The binder covered a patch of the bacterial protein AhpF where a short helix lay beside the edge of a beta sheet and its neighboring loops. The surface mixed greasy side chains, exposed backbone and scattered charges, and the binder, a 65-residue miniprotein, laid two helices across it.

The target sequence: MIQIDVPGFGELRLSHLVMDYNGTMACDGRLIDGVEALVRKVAQDLEVHVVTADTFGRVAQAVEGLPVSLHILGRKAQDLAKKEYVTTLGTSAVVSMGNGRNDGPMLKASRLGIALVQDEGASVTTLVSADIVCKEISHALALLLNPERLVATLRT

The starting binder: SKLEEEISWLKRLLKYLEKQIKYYKEEGKTDPDGREDYKYFQMDYKKTKKRLKRVQAKLAAAQAQ

A model of the two together, with the target as the first chain:
Amino acid sequence: MIQIDVPGFGELRLSHLVMDYNGTMACDGRLIDGVEALVRKVAQDLEVHVVTADTFGRVAQAVEGLPVSLHILGRKAQDLAKKEYVTTLGTSAVVSMGNGRNDGPMLKASRLGIALVQDEGASVTTLVSADIVCKEISHALALLLNPERLVATLRT
Amino acid sequence: SKLEEEISWLKRLLKYLEKQIKYYKEEGKTDPDGREDYKYFQMDYKKTKKRLKRVQAKLAAAQAQ
């Protein structure tokens, strides 16, 4: 659990990290270098979930051996499916990460939403839905490993 | 407790997966993509149920001390 008070933003009591795969953890279907090590560190404090509507076998192979829960979302209304997933976990305890337009509702619903603007790009709608924007997945994961950075970024 | 919180969200996740299984069982009758999704939700349900049993056993062992 990550527990920290952010003046003006409120107390964070995070138990879950939910990440999209493509464009977030991966570029061109391949896991971004260095993500594995950071995920192992974050998983010591948070339950890590990877959500995707992509072909299960390829994503399952890419995250094999990582301390993550892989969840295949149905192919219909993926934006609402991602939101429903984080709602099922309990949105008040969730930090989520994404880049695509269908990540927007998930990021907005989560206690903390982080949008990523990497080589695959990001939807402006999703950027507007987020609380924080990061240029690299490694920086986003590092925020969770160094929660004082969350305070500095979000405080009023 | 931490174990009790985990049991709680695992139970909610099982209910979510049951709904997905029912929905995609029907979709899979006429749509190969729906049939593939149905298979994956069944796998997720089985894994989640096994995890719930393990966490419940850990809680029971901790309460016996």
């Amino acid at each position: 659990m990550i527990q920290i008070d952010v003046p003006g933003f409120g107390e964070l009591r995070l138990s879950h990290l939910v990440m999209d795969y493509n464009g977030t953890m991966a570029c061109d279907g391949r896991l971004i270098d260095g993500v594995e090590a950071l995920v192992r560190k974050v998983a010591q404090d948070l339950e890590v979930h990877v959500v995707t509507a992509d072909t299960f076998g390829r994503v399952a192979q890419a995250v094999e051996g990582l301390p993550v829960s892989l969840h295949i979302l149905g192919r219909k209304a993926q934006d609402l499916a991602k939101k429903e997933y984080v709602t099922t976990l309990g949105t008040s305890a969730v930090v989520s990460m994404g880049n695509g337009r269908n990540d927007g509702p998930m990021l907005k619903a989560s206690r903390l939403g982080i949008a990523l603007v990497q080589d695959e790009g990001a939807s402006v709608t999703t950027l507007v839905s987020a609380d924080i924007v990061c240029k690299e997945i490694s920086h986003a994961l590092a925020l969770l490993l160094n929660p004082e950075r969350l305070v500095a970024t979000l405080r009023t | 407790s931490k174990l009790e919180e985990e049991i709680s969200w695992l139970k909610r996740l099982l209910k979510y997966l049951e709904k997905q299984i029912k929905y995609y069982k029907e979709e899979g009758k006429t749509d190969p993509d729906g049939r593939e999704d149905y298979k994956y939700f069944q796998m997720d349900y089985k894994k989640t149920k096994k995890r719930l049993k393990r966490v419940q056993a850990k809680l029971a062992a901790a309460q016996a001390q």

All structures and binding effects here were model predictions, and experiments might tell a different story. Every substitution was in the binder, and each trial was built on, and compared with, the best design so far.

Trial 1 combined R12->K, D37->M, F41->L and R51->K, and was predicted to weaken binding severely. No reliable pose emerged. The binder's R12 had hydrogen-bonded to the backbone of target T88 and L89, its F41 had rested on L73 and G74, and its D37 and R51 had formed salt bridges with R75 and E47. Disturbing all these together was perhaps too much.

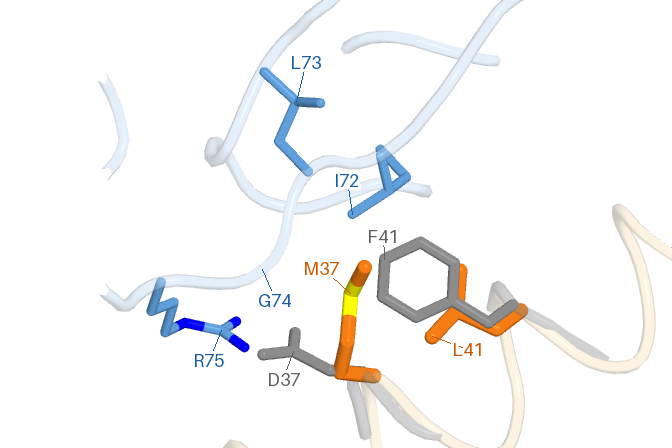
D37->M and F41->L overlaid on the earlier pose near target I72, L73, G74 and R75, with old side chains gray, new ones orange and target residues blue. Dashes in these pictures mark polar contacts in a single prediction; the discussion ignores those that don't recur across predictions.

Trial 2, Y16->W with Y40->F, left predicted binding about the same. On the first helix, tryptophan kept target E84 and Y85 but traded T88 for L73. On the second, phenylalanine kept target I72 and lost F56. The starting design stayed.

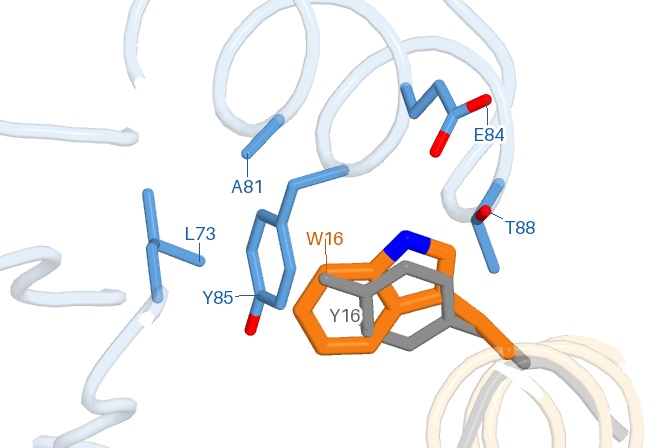
Y16->W beside target L73, E84, Y85 and T88.

Trial 3 made L13->M, D33->N, E36->L and D37->E, a large predicted loss. The binder could not be placed with confidence. Its acids at 33, 36 and 37 had all engaged target R75, and neutralizing two while lengthening the third may have undone that cluster.

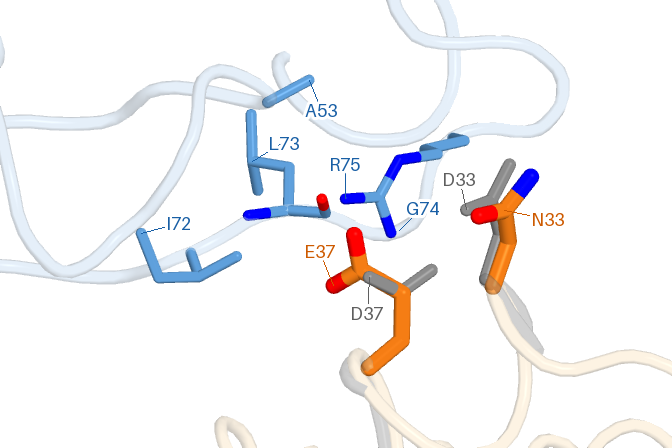
D37->E and D33->N overlaid on the earlier pose near target I72, G74 and R75.

Trial 4, with L13->M, K22->A, D33->E and E36->R, outperformed the start in silico. Leucine 13 had touched only target Y85, whereas the longer, flexible methionine also reached T88 and L89. The binder's E33 added a salt bridge to R75, while its R36 turned to target T55 and F56. Position 22 made no lasting contact. Credit could not be divided, and all four were carried forward.

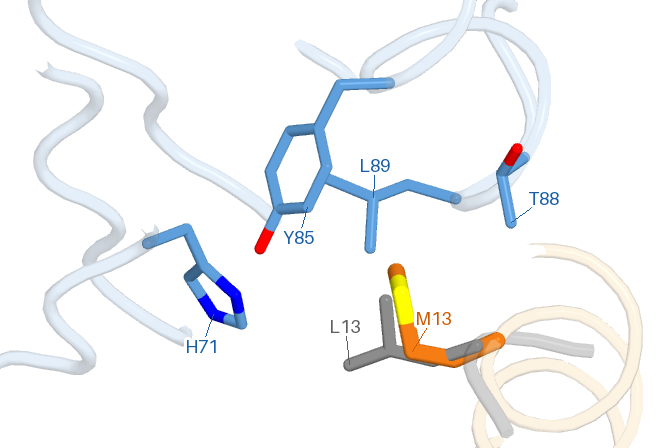
L13->M among target H71, Y85, T88 and L89.

In trial 5, D37->L and F41->Y were predicted to strengthen binding. Leucine gave up the aspartate's bonds to target R75 and settled against the hydrophobic I72. Tyrosine, a phenylalanine with a hydroxyl added, moved from target L73 and G74 to H71 and hydrogen-bonded to the backbone of I72. The pair seemed to suit a strand offering both greasy surface and free backbone groups. The binder's K19 also found target E84, and this became the best design so far.

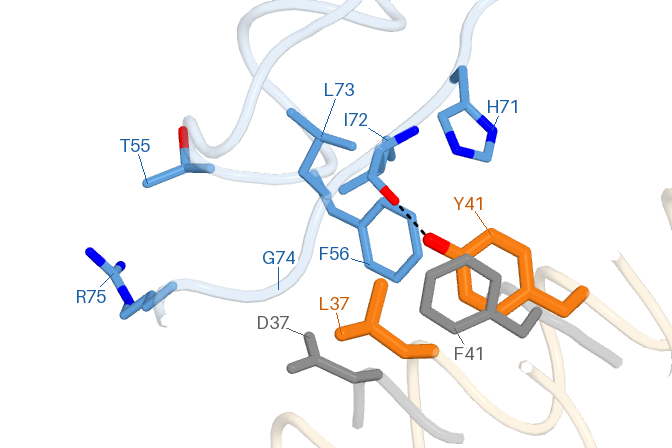
F41->Y and D37->L beside target H71, I72, L73, G74 and R75.

Trial 6 tried M13->P, Y16->F, Y40->L and R51->K, and badly underperformed in silico, with no dependable pose. Proline lacks the backbone hydrogen a helix needs, so it may have distorted the first helix just where it met target Y85, T88 and L89. The two tyrosines, which had hydrogen-bonded to target H71 and the L70 backbone, were also gone.

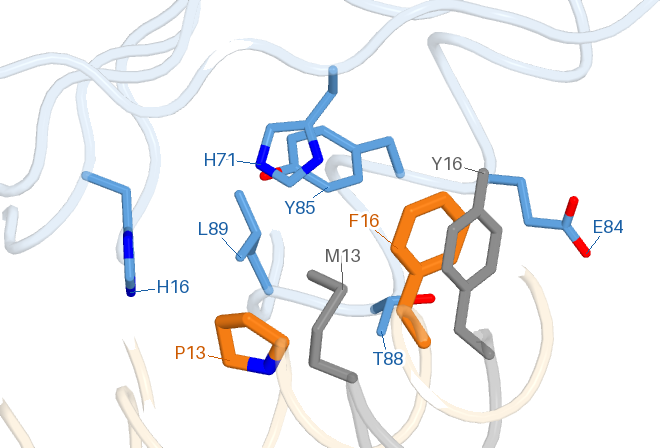
Y16->F and M13->P near target H71, Y85, T88 and L89.

Trial 7 brought M13->F, Q20->K, Y40->L and Y41->W, and a steep predicted loss. Phenylalanine 13 touched only target Y85, suggesting that a rigid ring fitted less well than methionine. Leucine 40 lost the bond to the target's L70 backbone and only grazed I72. Tryptophan 41 preserved the tyrosine's contacts and lysine 20 gained a salt bridge to target E84, but these did not compensate.

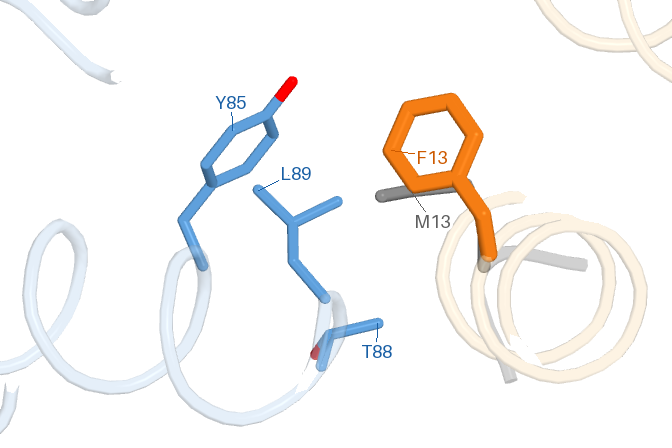
M13->F against target Y85, T88 and L89.

Trial 8, made up of E5->Q, M13->I, Y16->L and Y41->I, was predicted to impair binding. Isoleucine 13 kept methionine's partners, but glutamine 5 dropped a salt bridge to target R13. Leucine 16 lost target H71, and isoleucine 41 lost both H71 and I72. These shorter, nonpolar side chains apparently lacked the reach and hydrogen bonding of tyrosine.

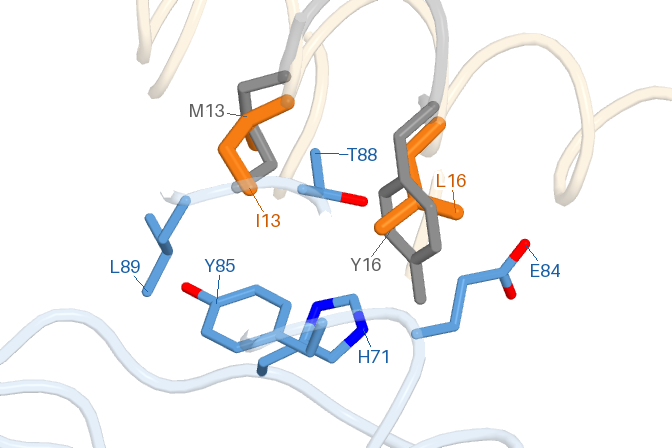
Y16->L and M13->I near target H71, E84, Y85, T88 and L89.

Trial 9 introduced M13->V, Y24->W, R36->F and D44->E, with little predicted change. The small valine retained only target T88, while tryptophan 24 leaned on G74 and phenylalanine 36 on T55 and I72. Glutamate 44, like the aspartate, just brushed target L70. The new packing may have offset the old, and nothing was kept.

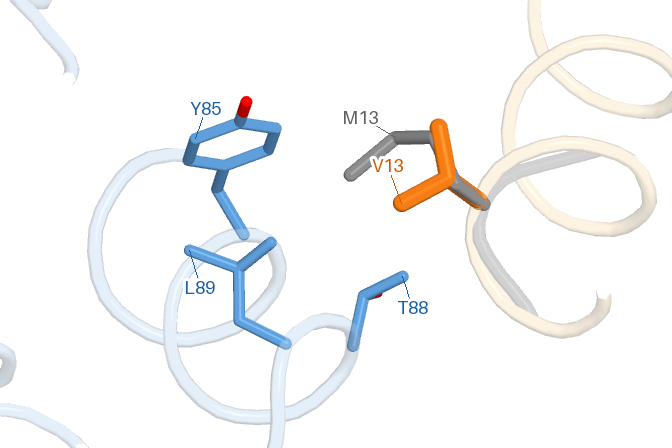
M13->V beside target Y85, T88 and L89.

In trial 10, E5->Q, W9->L, M13->L and E33->I were predicted to weaken binding sharply, and no convincing pose remained. The binder's W9 had spread across target H16, E47, H49 and L89, an area leucine could hardly cover. That was a plausible cause, though W9 was never replaced alone.

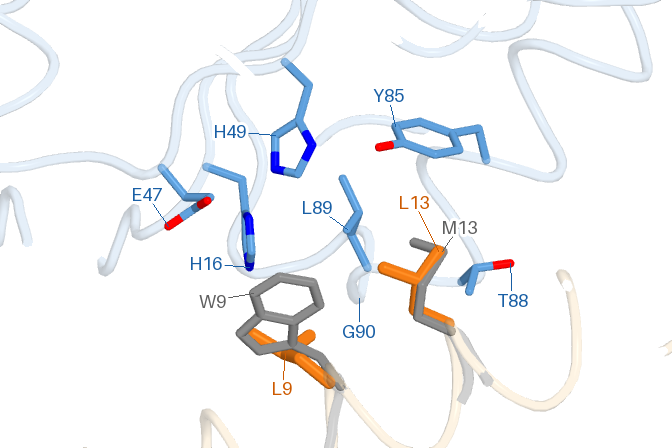
W9->L and M13->L overlaid on the earlier pose near target H16, E47, H49, Y85 and L89.

Trial 11 combined E5->P, K19->V, L37->M and Y41->W, and fell far behind in silico. The binder lost its salt bridges from position 5 to target R13 and from 19 to E84. Methionine 37 still touched target I72, and tryptophan 41 lay on H71 and I72, this time without the backbone hydrogen bond. Packing had survived, so the missing polar links or a helix strained by proline were likelier causes.

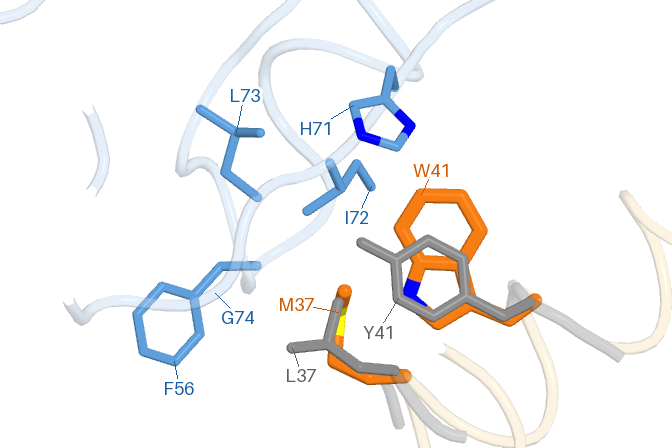
Y41->W and L37->M beside target H71, I72, L73 and G74.

Trial 12, with E5->K, L37->M, Y40->R and R51->Y, was a predicted loss. Lysine 5 put a positive charge next to target R13, and tyrosine 51 reduced a salt bridge with target E47 to a hydrogen bond. Arginine 40 kept the tyrosine's contacts and methionine 37 widened its own to target L73 and G74, so the poorer charge pairing seemed the better explanation.

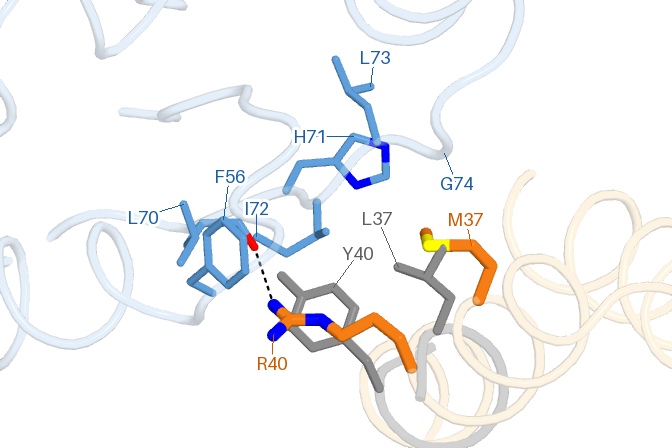
Y40->R and L37->M near target L70, I72, L73 and G74.

Trial 13 made E5->M, M13->E, Y24->T and L37->Y, and was predicted to impair binding greatly. Its placement was uncertain. Glutamate 13 would have pressed a charge against the largely nonpolar surface of target Y85, T88 and L89, and tyrosine 37 may have been too bulky beside I72.

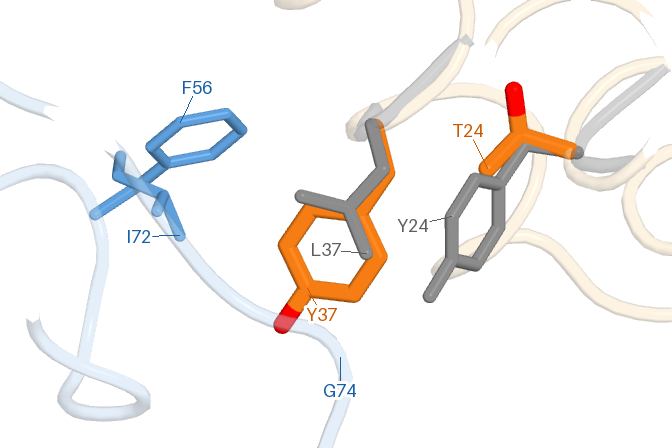
L37->Y and Y24->T overlaid on the earlier pose near target F56, I72 and G74.

Trial 14 tried K19->R, R36->E, Y40->H and M43->A, and performed about equally in silico. Arginine 19 preserved the salt bridge to target E84, while binder positions 36 and 43 had little contact to lose. Histidine 40 stayed on target I72 without bonding to the L70 backbone, suggesting that this bond was dispensable. The trial 5 design remained in place.

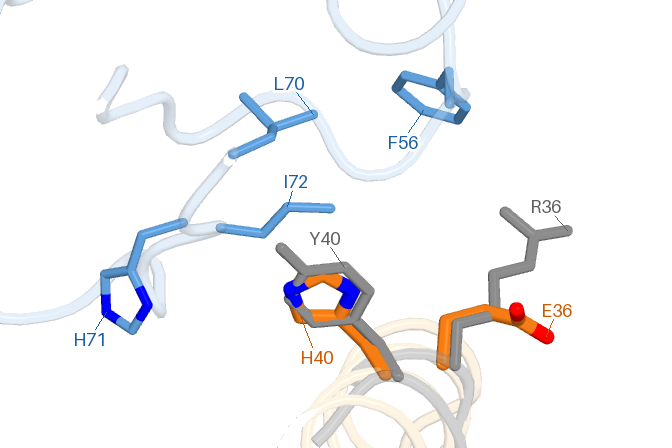
Y40->H and R36->E near target F56, L70, H71 and I72.

Trial 15, consisting of E5->D, K19->D, R36->Q and L37->D, underperformed in silico. Aspartate 37 recovered its original bonds to target R75 but left I72, and the binder's Y16 let go of H71. Neither aspartate 5 nor aspartate 19 held a salt bridge: the former was probably too short for target R13, and the latter had the same charge as E84.

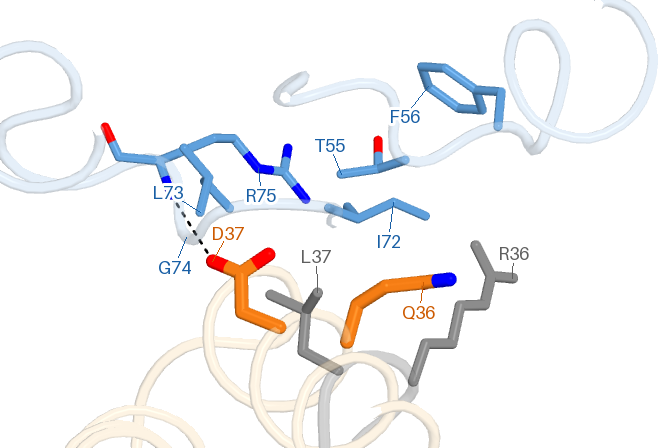
L37->D and R36->Q near target F56, I72, G74 and R75.

In trial 16, E5->Q, R12->D, Y16->D and Y40->D produced a heavy predicted loss and no trustworthy pose. Aspartate 12 could not donate arginine's hydrogen bonds to the target backbone, and aspartate 16 replaced a broad ring with a negative charge near target E84.

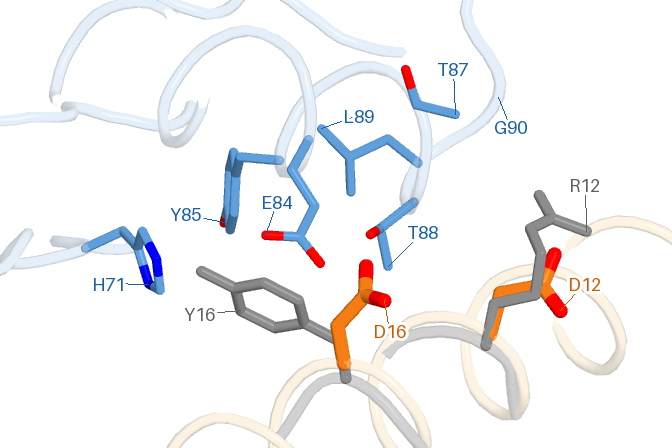
Y16->D and R12->D overlaid on the earlier pose near target H71, E84, T88 and L89.

Trial 17 combined K2->L, R12->N, Y16->F and R36->E, and was predicted to weaken binding. Asparagine 12 touched target T88 but lost the backbone bonds to T88 and L89. Phenylalanine 16 packed as tyrosine had, yet lacked the hydroxyl to bond with target H71. The binder's K19 also lost target E84. These missing polar links may have accounted for the decline.

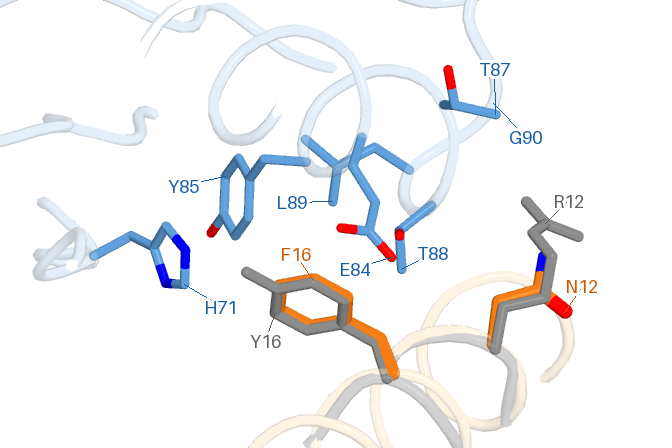
Y16->F and R12->N beside target H71, E84, T88 and L89.

Trial 18, with K2->E, S8->G, Y40->T and T48->I, was predicted to improve binding. Glutamate 2 came to rest on target M1, and the binder's R12 added packing against T88. However, threonine 40 lost the bond to target L70 and scarcely reached I72, the K19 salt bridge disappeared, and binder positions 8 and 48 stayed clear of the target. The contacts did not really explain the gain. All four were kept in the best design so far.

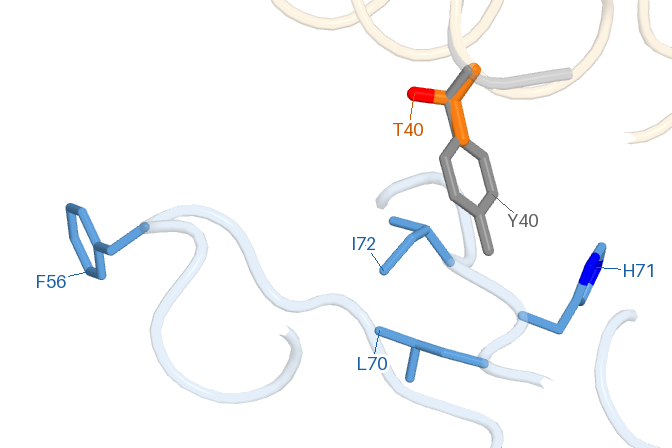
Y40->T near target F56, L70, H71 and I72.

Trial 19 made E5->D, R12->H, E33->F and L37->M, and underperformed by a wide margin in silico. No clear pose was found. Histidine 12 probably fell short of the target backbone at T88 and L89, and phenylalanine 33 could not keep glutamate's salt bridge with target R75.

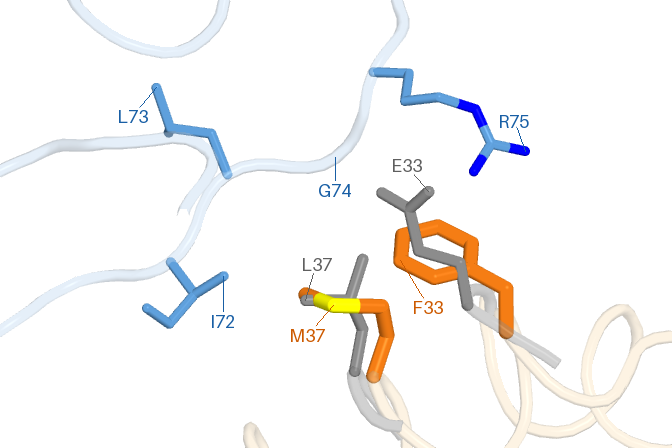
E33->F and L37->M overlaid on the earlier pose near target I72, L73, G74 and R75.

The best design overall came from trial 18 and carried the substitutions of trials 4, 5 and 18. It far outperformed the start in silico, with a confidently predicted interface.

Its sequence: SELEEEIGWLKRMLKYLEKQIAYYKEEGKTDPEGRRLYKTYQMDYKKIKKRLKRVQAKLAAAQAQ

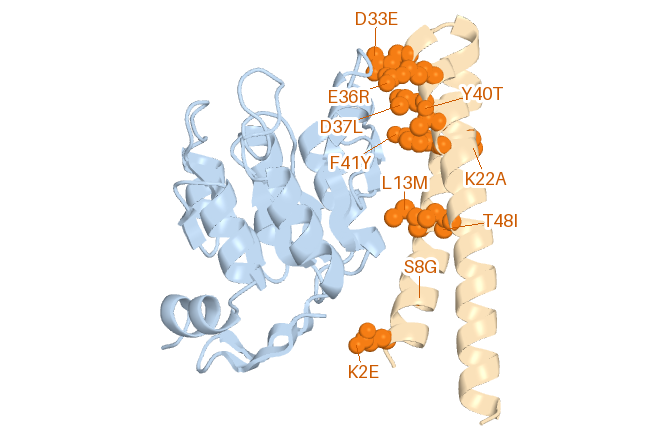
The final complex, with the target pale blue, the binder pale orange and side chains that differ from the start as orange spheres.

Since substitutions always came in groups, the lessons were patterns rather than isolated effects. On the binder's first helix, the predictions favored a broad tryptophan at 9 over target H16, E47, H49 and L89, a long arginine at 12 bonding to the T88 and L89 backbone, a flexible methionine at 13 against Y85, T88 and L89, and a tyrosine at 16 bonding to H71. On the second, they favored leucine at 37 on target I72, paired with tyrosine at 41 for H71 and the I72 backbone. Around this core they preferred complementary charges: binder E5 for target R13, D31 and E33 for R75, and R51 for E47. Binder positions 36 and 40 were more forgiving. The predictions argued against helical prolines, charged or bulky residues at 13, small side chains in place of W9, R12, Y16 or Y41, and like charges facing target R13 or E84.